# A minibinder against a ricin B lectin domain protein

The surface covered by this 80-residue binder centred on a helix of the target, a ricin B lectin domain-containing protein from Pseudohalioglobus. All structures and outcomes here were predicted by computation, and none was tested experimentally.

Target sequence: MKQLTGLSVLFLGLSAQAVAVEFNKDALKSMQQEGHKIVAESQGGKQFKTPNGLCLDYAGKVLMVKSCKGSGSSQTWHFDDQGRLVASDGRCVAGANLANCGGGNNQKWEFDDQGRIAGSNGKCLQTQGNPAKSGAKVVAAGCSAAANQVWK

Starting binder: SPSSDRAVHNFSDGTVIELEDRGDRVRIRINGKVFTYLRELRRELQSIVRSKASRAVRRHARKMLKKLPAQPDAPINNEQ

The predicted pose of the binder on its target:
Amino acid sequence: MKQLTGLSVLFLGLSAQAVAVEFNKDALKSMQQEGHKIVAESQGGKQFKTPNGLCLDYAGKVLMVKSCKGSGSSQTWHFDDQGRLVASDGRCVAGANLANCGGGNNQKWEFDDQGRIAGSNGKCLQTQGNPAKSGAKVVAAGCSAAANQVWK
Amino acid sequence: SPSSDRAVHNFSDGTVIELEDRGDRVRIRINGKVFTYLRELRRELQSIVRSKASRAVRRHARKMLKKLPAQPDAPINNEQ
Repeated sequence: MKQLTGLSVLFLGLSAQAVAVEFNKDALKSMQQEGHKIVAESQGGKQFKTPNGLCLDYAGKVLMVKSCKGSGSSQTWHFDDQGRLVASDGRCVAGANLANCGGGNNQKWEFDDQGRIAGSNGKCLQTQGNPAKSGAKVVAAGCSAAANQVWK
Repeated sequence: SPSSDRAVHNFSDGTVIELEDRGDRVRIRINGKVFTYLRELRRELQSIVRSKASRAVRRHARKMLKKLPAQPDAPINNEQ
């Protein structure tokens, strides 16, 4: 059984109220840090699939789609706490390429409710070709309802 | 003006947990709902742990529960 030692009496100025105020800030930072870790660990395995079953991948800094690997690390992606789309090697999607992660708007992405990987700059990740063939490049294009902007 | 430090945790099942240090105040939001009292937050986190939320969300909720103050009736912030 754990307790905060807040005692009465006799006093000590460690009332529950004082502990709760300090705890809120330190506890909040700890929760923020653990949440970042849990999200990163849980999303290090998401694959983004085209409607015809290819997976988002990369070679060098170039984004492409390839036949899906079972647990292939180059096809696993996650969003970090700044809304950046992070590759398996820790680089971020910047425009249509991988680059070192930074604060630019061309690195802000979300997976929206229409299945698009949508940038804050109004661009969406899109395969060249519709349907894409294995090896097709992925580019940033104005967001639309096109099937080659849909990921699962 | 006081600085603000906000973390947003987006989980694959659609759950969003926001944890914000607003200087002298803390704001905790789960799926858009802001919590005023620790008992409400604790109840919500316990519900999440027992739900069909993703394993990551349930794990985060469980770890948050362990970090909450022992006084479950207290407000999250002192009075305004």

That helix offered hydrophobic side chains (Leu28, Met31, Ile38, Val39) among polar ones (Ser30, Gln32, Glu34, His36). Every replacement was made in the binder, on the running best, which was initially the starting design.

## 1. D5W and H9Y

Asp5 made a backbone hydrogen bond to target Gln32. His9, on the first strand, lay against target Gln32, Gly35, His36 and Val39, hydrogen bonding to Gln32 and His36. In predicted binding, the pair was a step backward. No reliable pose emerged, and neither replacement could be blamed alone.

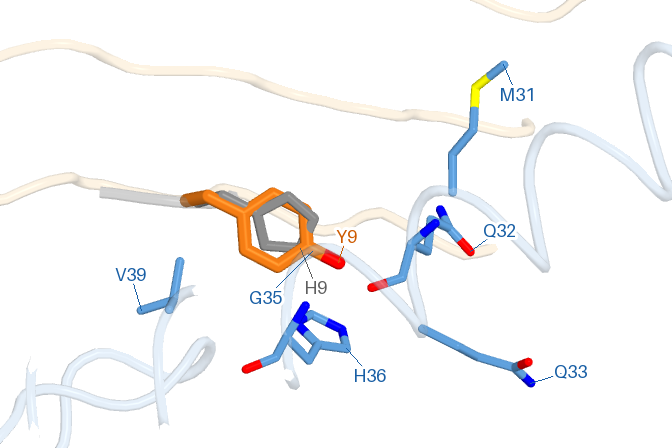
H9Y near target Gln32, Gly35 and His36, with the old side chain gray, the new one orange and target residues blue, as in all close-ups. Only one of the repeated predictions is pictured each time, with dashes for its possible hydrogen bonds; only those that persist from model to model count as bonds in the text.

## 2. H9F and M64F

His9 was replaced again, along with Met64, which touched target Met31 from the second helix. This design was predicted to underperform the running best. The pose shifted, and although Phe64 still reached Met31, Phe9 made no hydrogen bonds. Losing histidine's polar ring nitrogens may have contributed.

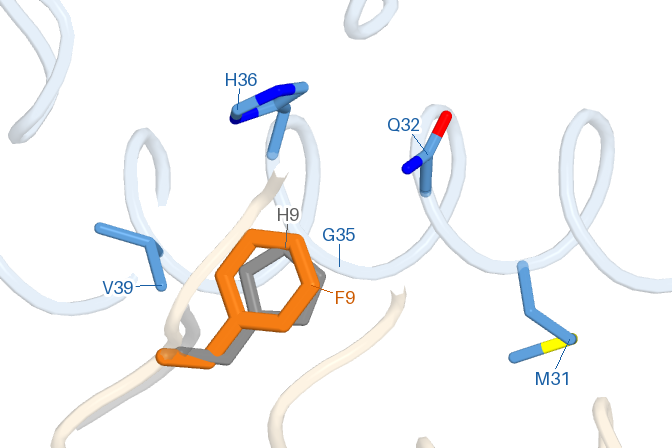
H9F beside target Gln32, Gly35 and His36.

## 3. L19S and Q71N

Leu19, on the second strand, rested against target Met31 and Gln32, whereas loop residue Gln71 had no steady contact. Modelled binding deteriorated, and the pose became uncertain. Removing leucine's hydrophobic bulk seemed the likelier cause.

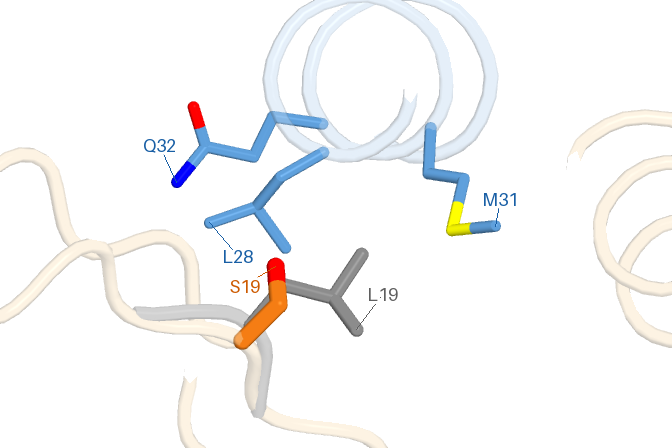
L19S near target Leu28, Met31 and Gln32.

## 4. H60Y and K67R

On the second helix, His60 touched target Gly35 and Ile38, while Lys67 touched Met31 and hydrogen bonded to Ser30. The computed verdict was steady binding, and the running best stayed. Tyr60 added a hydrogen bond to the Met31 backbone, and Arg67 kept the one to Ser30. Binder His9 lost its hydrogen bonds to His36, perhaps offsetting the gain.

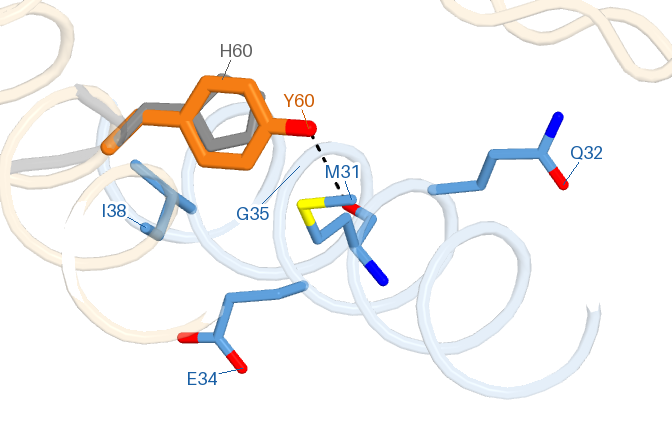
H60Y beside target Met31, Glu34, Gly35 and Ile38.

## 5. K63R

Lys63, on the same helix, leaned against target Glu34. Under K63R, predicted binding was essentially unaffected, and the replacement was dropped. Arginine formed a salt bridge with Glu34, but such pairs often gain little where water competes for the charges.

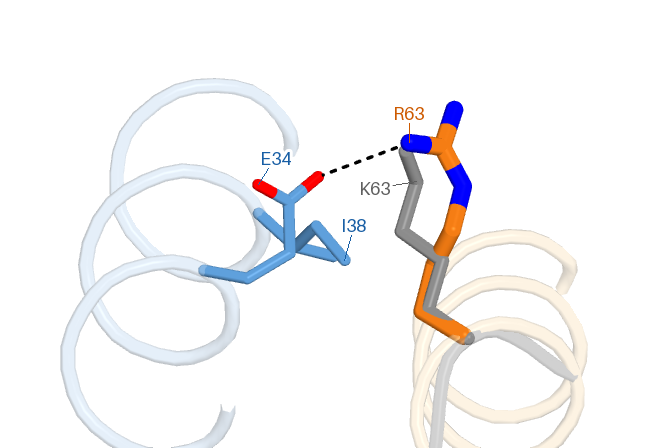
K63R near target Glu34 and Ile38.

## 6. R59M

Arg59, also helical, lay against target Ile38 and formed a salt bridge with Glu41. R59M was neither a predicted gain nor a loss, and was not kept. Methionine preserved the Ile38 contact, suggesting that the salt bridge was dispensable.

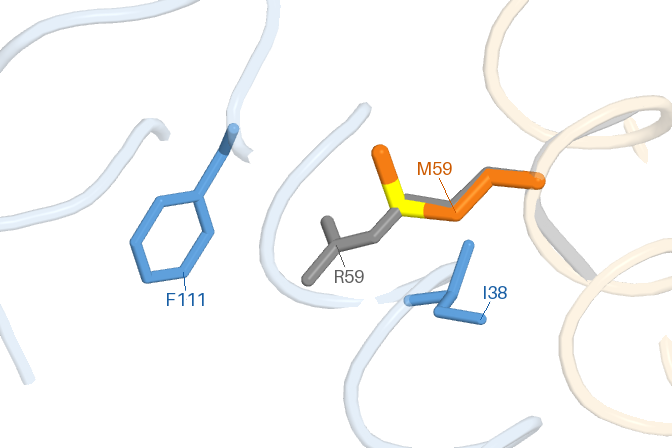
R59M near target Ile38 and Phe111.

## 7. A7V and D21P

Both positions sat in strands, Ala7 against target Gln32 and Asp21 against Leu28. The design fell short of the running best in modelled binding and had no dependable pose. Proline lacks a backbone NH and may have disturbed the sheet, though crowding by valine was also possible.

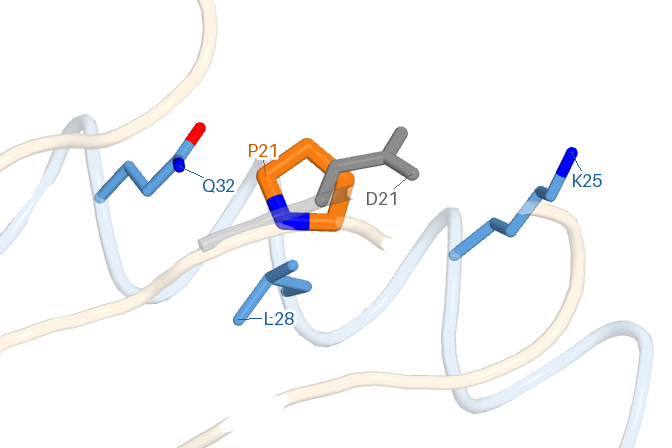
D21P near target Lys25, Leu28 and Gln32.

## 8. D5N and F11I

Asp5 had its backbone hydrogen bond to target Gln32, and Phe11, on the first strand, covered Val39. Predicted binding deteriorated sharply, with no trustworthy pose. Asparagine could in principle keep a backbone bond, so suspicion fell on the lost aromatic ring.

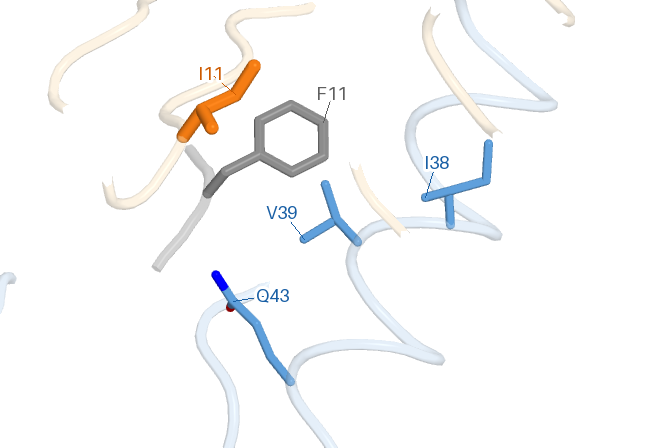
F11I near target Ile38, Val39 and Gln43.

## 9. L68F

Leu68, in the loop after the second helix, only grazed target Phe23 and Met31. The computed verdict was steady, leaving the running best in place. The pose shifted and Phe68 merely brushed Leu28, so the larger ring apparently found no useful pocket.

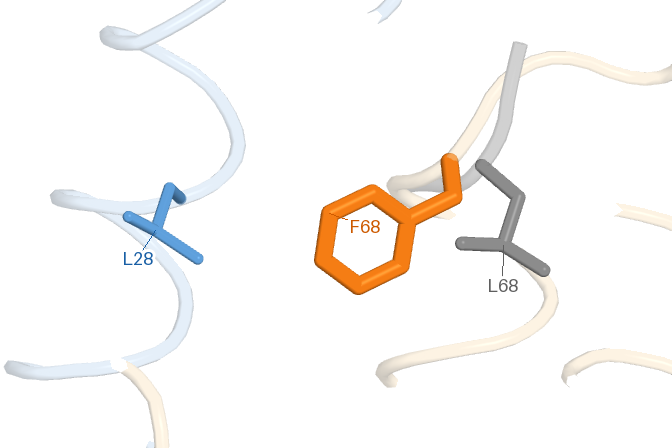
L68F near target Leu28.

## 10. R59A and L68H

Arg59 had touched target Ile38 and Glu41, while Leu68 was peripheral. Under this pair, predicted binding was far worse, and no clear pose was found. Since methionine had been tolerated at 59, alanine may have been too short to cover Ile38, but His68 could have shared the blame.

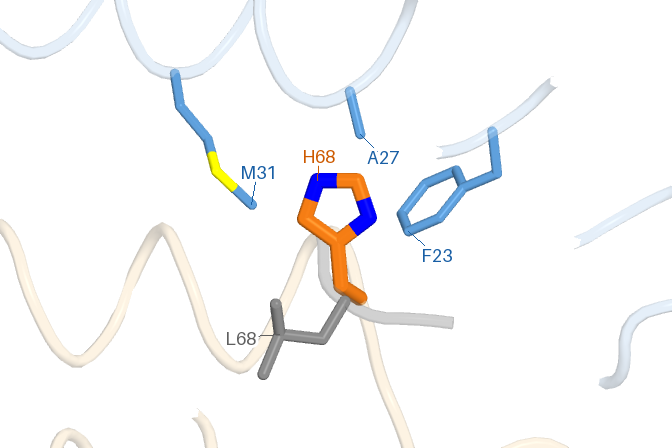
L68H near target Phe23, Ala27 and Met31.

## 11. F11I

Phe11, the contact for target Val39, was now replaced alone. This was a large step backward in predicted binding, again without a reliable pose. F11I was therefore enough to account for design 8. Isoleucine is also hydrophobic, so the ring's reach and flat shape probably mattered.

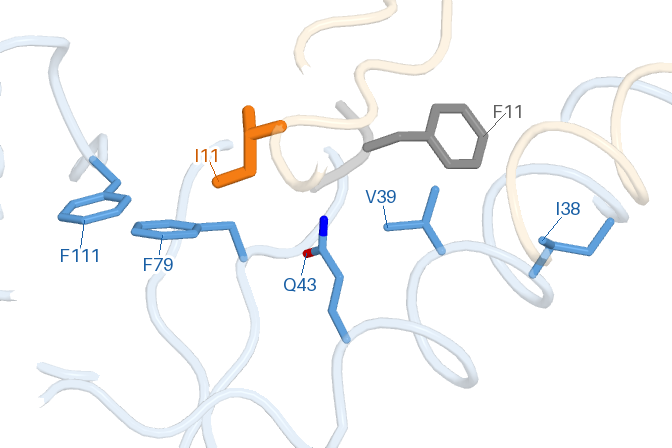
F11I near target Ile38, Val39, Phe79 and Phe111.

## 12. H9S and L19S

His9 and Leu19 together covered the target helix from Met31 to Val39. This design was predicted to underperform the running best by a wide margin, and its pose was unresolved. Two small serines probably left too little surface against the helix.

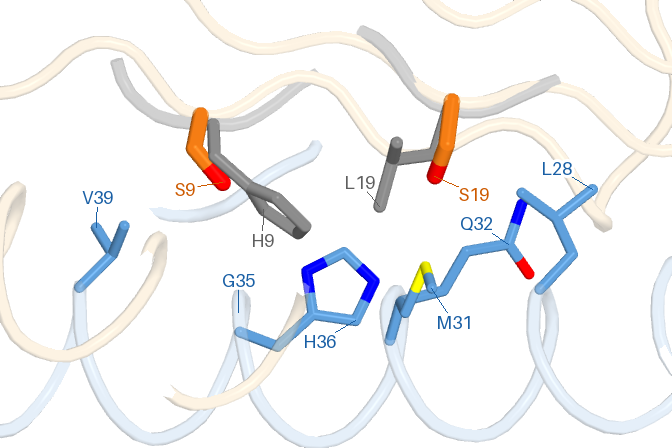
H9S and L19S near target Met31, Gln32, His36 and Val39.

## 13. N10R and K67W

Asn10, on the first strand, made a backbone hydrogen bond to target Gln43, and Lys67 touched Ser30 and Met31. Modelled binding improved, making this the running best. Arg10 only skimmed Val39 and Gln43, while Trp67 spread across Phe23, Ala27, Leu28 and Met31 and hydrogen bonded to the Ala27 backbone. Elsewhere, binder Arg55 and Arg59 reached target Glu110 and Phe111. Hydrophobic burial was a plausible reason, but neither replacement was isolated.

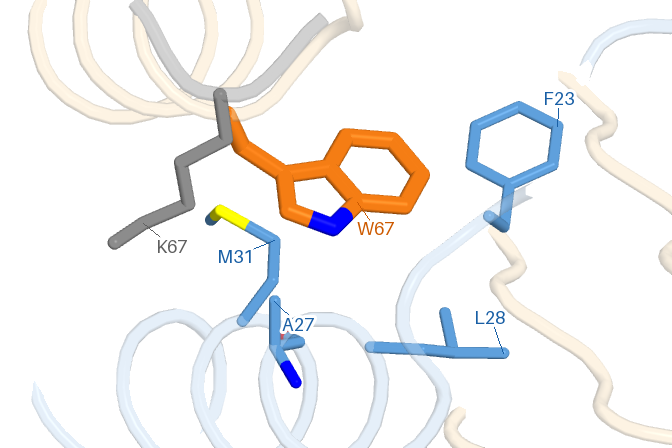
K67W beside target Phe23, Ala27, Leu28 and Met31.

## 14. R55Y

Arg55, early in the second helix, touched Phe79, Gly83 and Glu110 on the target's strands and hydrogen bonded to the Trp109 backbone. The computed verdict was improved binding, and R55Y joined the running best. Tyrosine lay against Phe79 and Glu110 and hydrogen bonded to the Phe111 backbone. A rigid ring with a polar tip probably suited this patch, even though binder Arg59 and Lys63 lost salt bridges.

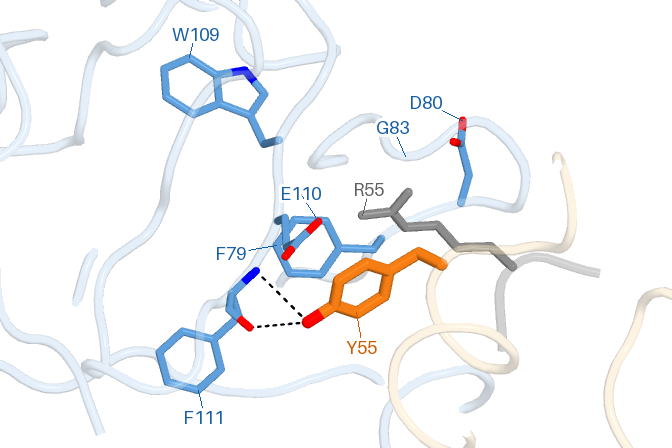
R55Y beside target Phe79, Glu110 and Phe111.

## 15. V26A and K66D

Val26, on the third strand, touched target Phe23 and Leu28, while helical Lys66 formed a salt bridge with Asp113. Under these replacements, predicted binding was worse. The pose shifted, Ala26 lost Leu28, and Asp66 placed a negative charge near Asp113. Lost packing, repulsion or both could have been responsible.

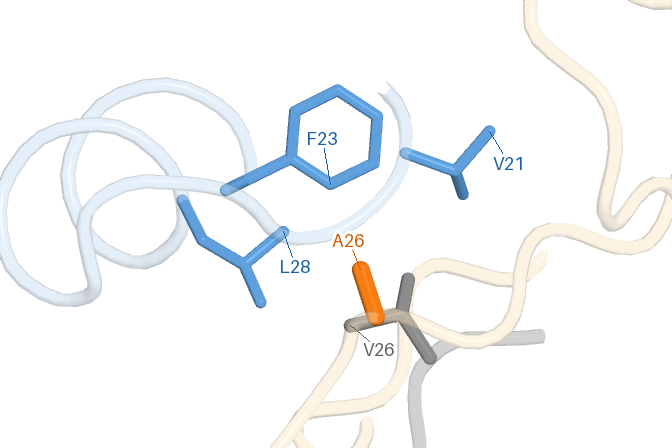
V26A near target Val21, Phe23 and Leu28.

## 16. A53H and W67V

Loop residue Ala53 had no steady contact, while Trp67 covered target Phe23, Ala27, Leu28 and Met31. The pair was neither a predicted gain nor a loss, and was dropped. His53 grazed Asp81 and Val67 touched only Met31, suggesting that tryptophan's broad footprint was not essential.

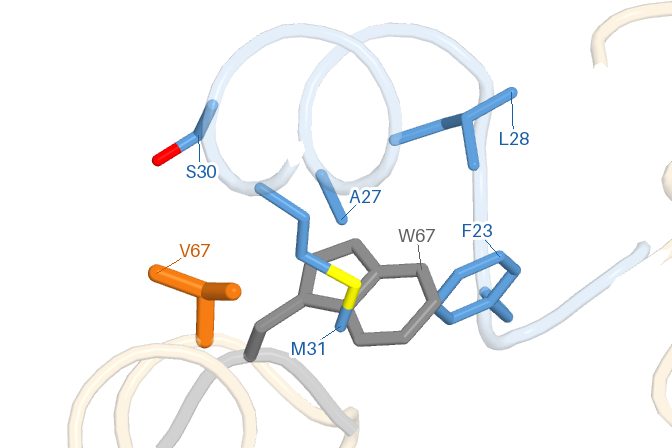
W67V near target Phe23, Ala27, Leu28 and Met31.

## 17. Y55L

Tyr55 rested on target Phe79 and Glu110 and hydrogen bonded to the Phe111 backbone. The leucine design underperformed the running best in modelled binding. Leu55 kept only the Phe79 contact, so hydrophobicity alone seemed insufficient without tyrosine's reach and hydroxyl.

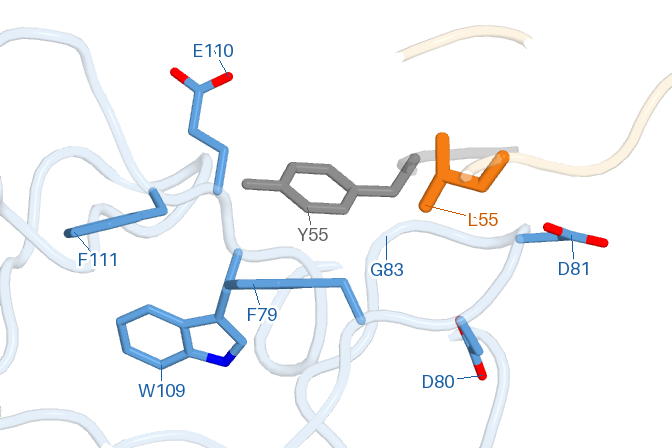
Y55L beside target Phe79, Glu110 and Phe111.

## 18. L68D and P75H

In the binder's tail, Leu68 now touched target Phe23, while Pro75 touched Ala20 and shared a backbone hydrogen bond with Val21. Predicted binding held steady, and the running best remained. Asp68 had no lasting contact and His75 only brushed Val21. Either the old contacts mattered little, or new ones, such as binder Leu41 with target Phe23, compensated.

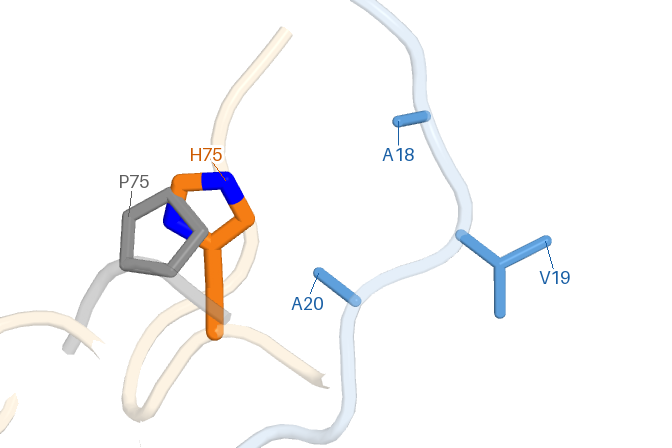
P75H near target Ala18, Val19 and Ala20.

## 19. R58K and W67K

Helical Arg58 only grazed target Glu110, and Trp67 covered the patch around Met31. The computed verdict was improved binding, and both replacements were kept. Lys58 had no steady contact, while the restored Lys67 touched Met31 and regained its hydrogen bond to Ser30. Binder Lys63 also paired with target Asp113. The contacts did not clearly explain the gain, which cast further doubt on tryptophan's part in design 13.

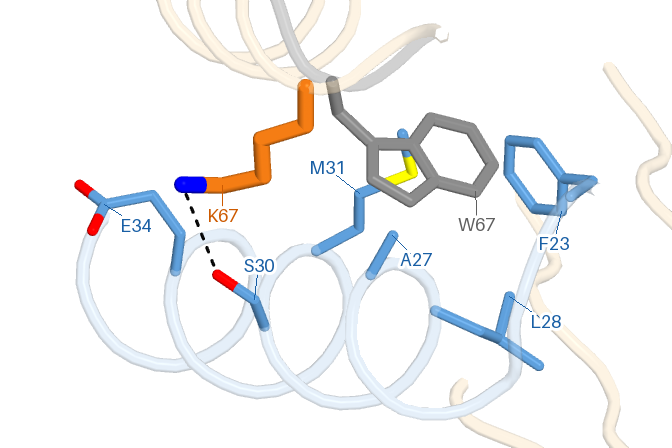
W67K beside target Ser30 and Met31.

## The overall best and what the target wants

Design 19 was the overall best, differing from the start by N10R, R55Y and R58K. It had a confidently modelled interface and was predicted to bind far better than the starting design.

Final binder: SPSSDRAVHRFSDGTVIELEDRGDRVRIRINGKVFTYLRELRRELQSIVRSKASYAVKRHARKMLKKLPAQPDAPINNEQ

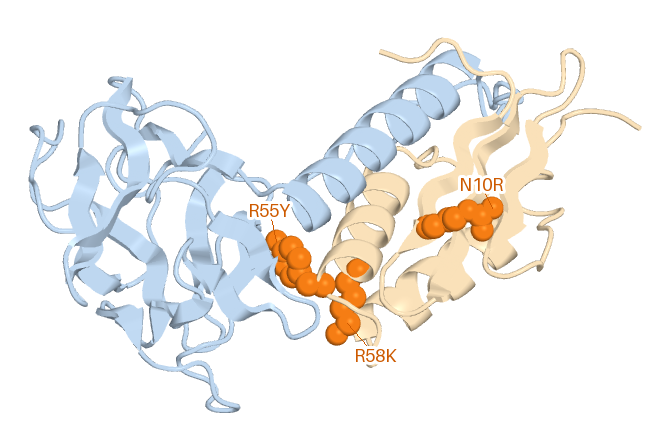
The final complex, with the target pale blue, the binder pale orange and side chains that differ from the start as orange spheres.

The predictions favored two aromatic binder residues most clearly: Phe11 over target Val39, where isoleucine was much poorer, and Tyr55 by target Phe79, Glu110 and Phe111, where it surpassed arginine and leucine.

Evidence from paired replacements also favored the polar ring of His9 against target Gln32 and His36, hydrophobic Leu19 and Val26 near target Leu28 and Met31, and a long side chain at 59 over target Ile38. Lysines at 63 and 66 complemented target Asp113. Positions 67 and 68 appeared more forgiving, with lysine at 67 suiting target Ser30 and Met31.

The predictions argued against shrinking the side chains that covered the target helix and, more tentatively, against proline at 21 or a negative charge facing target Asp113. An extra salt bridge or a broader contact did not by itself ensure better predicted binding.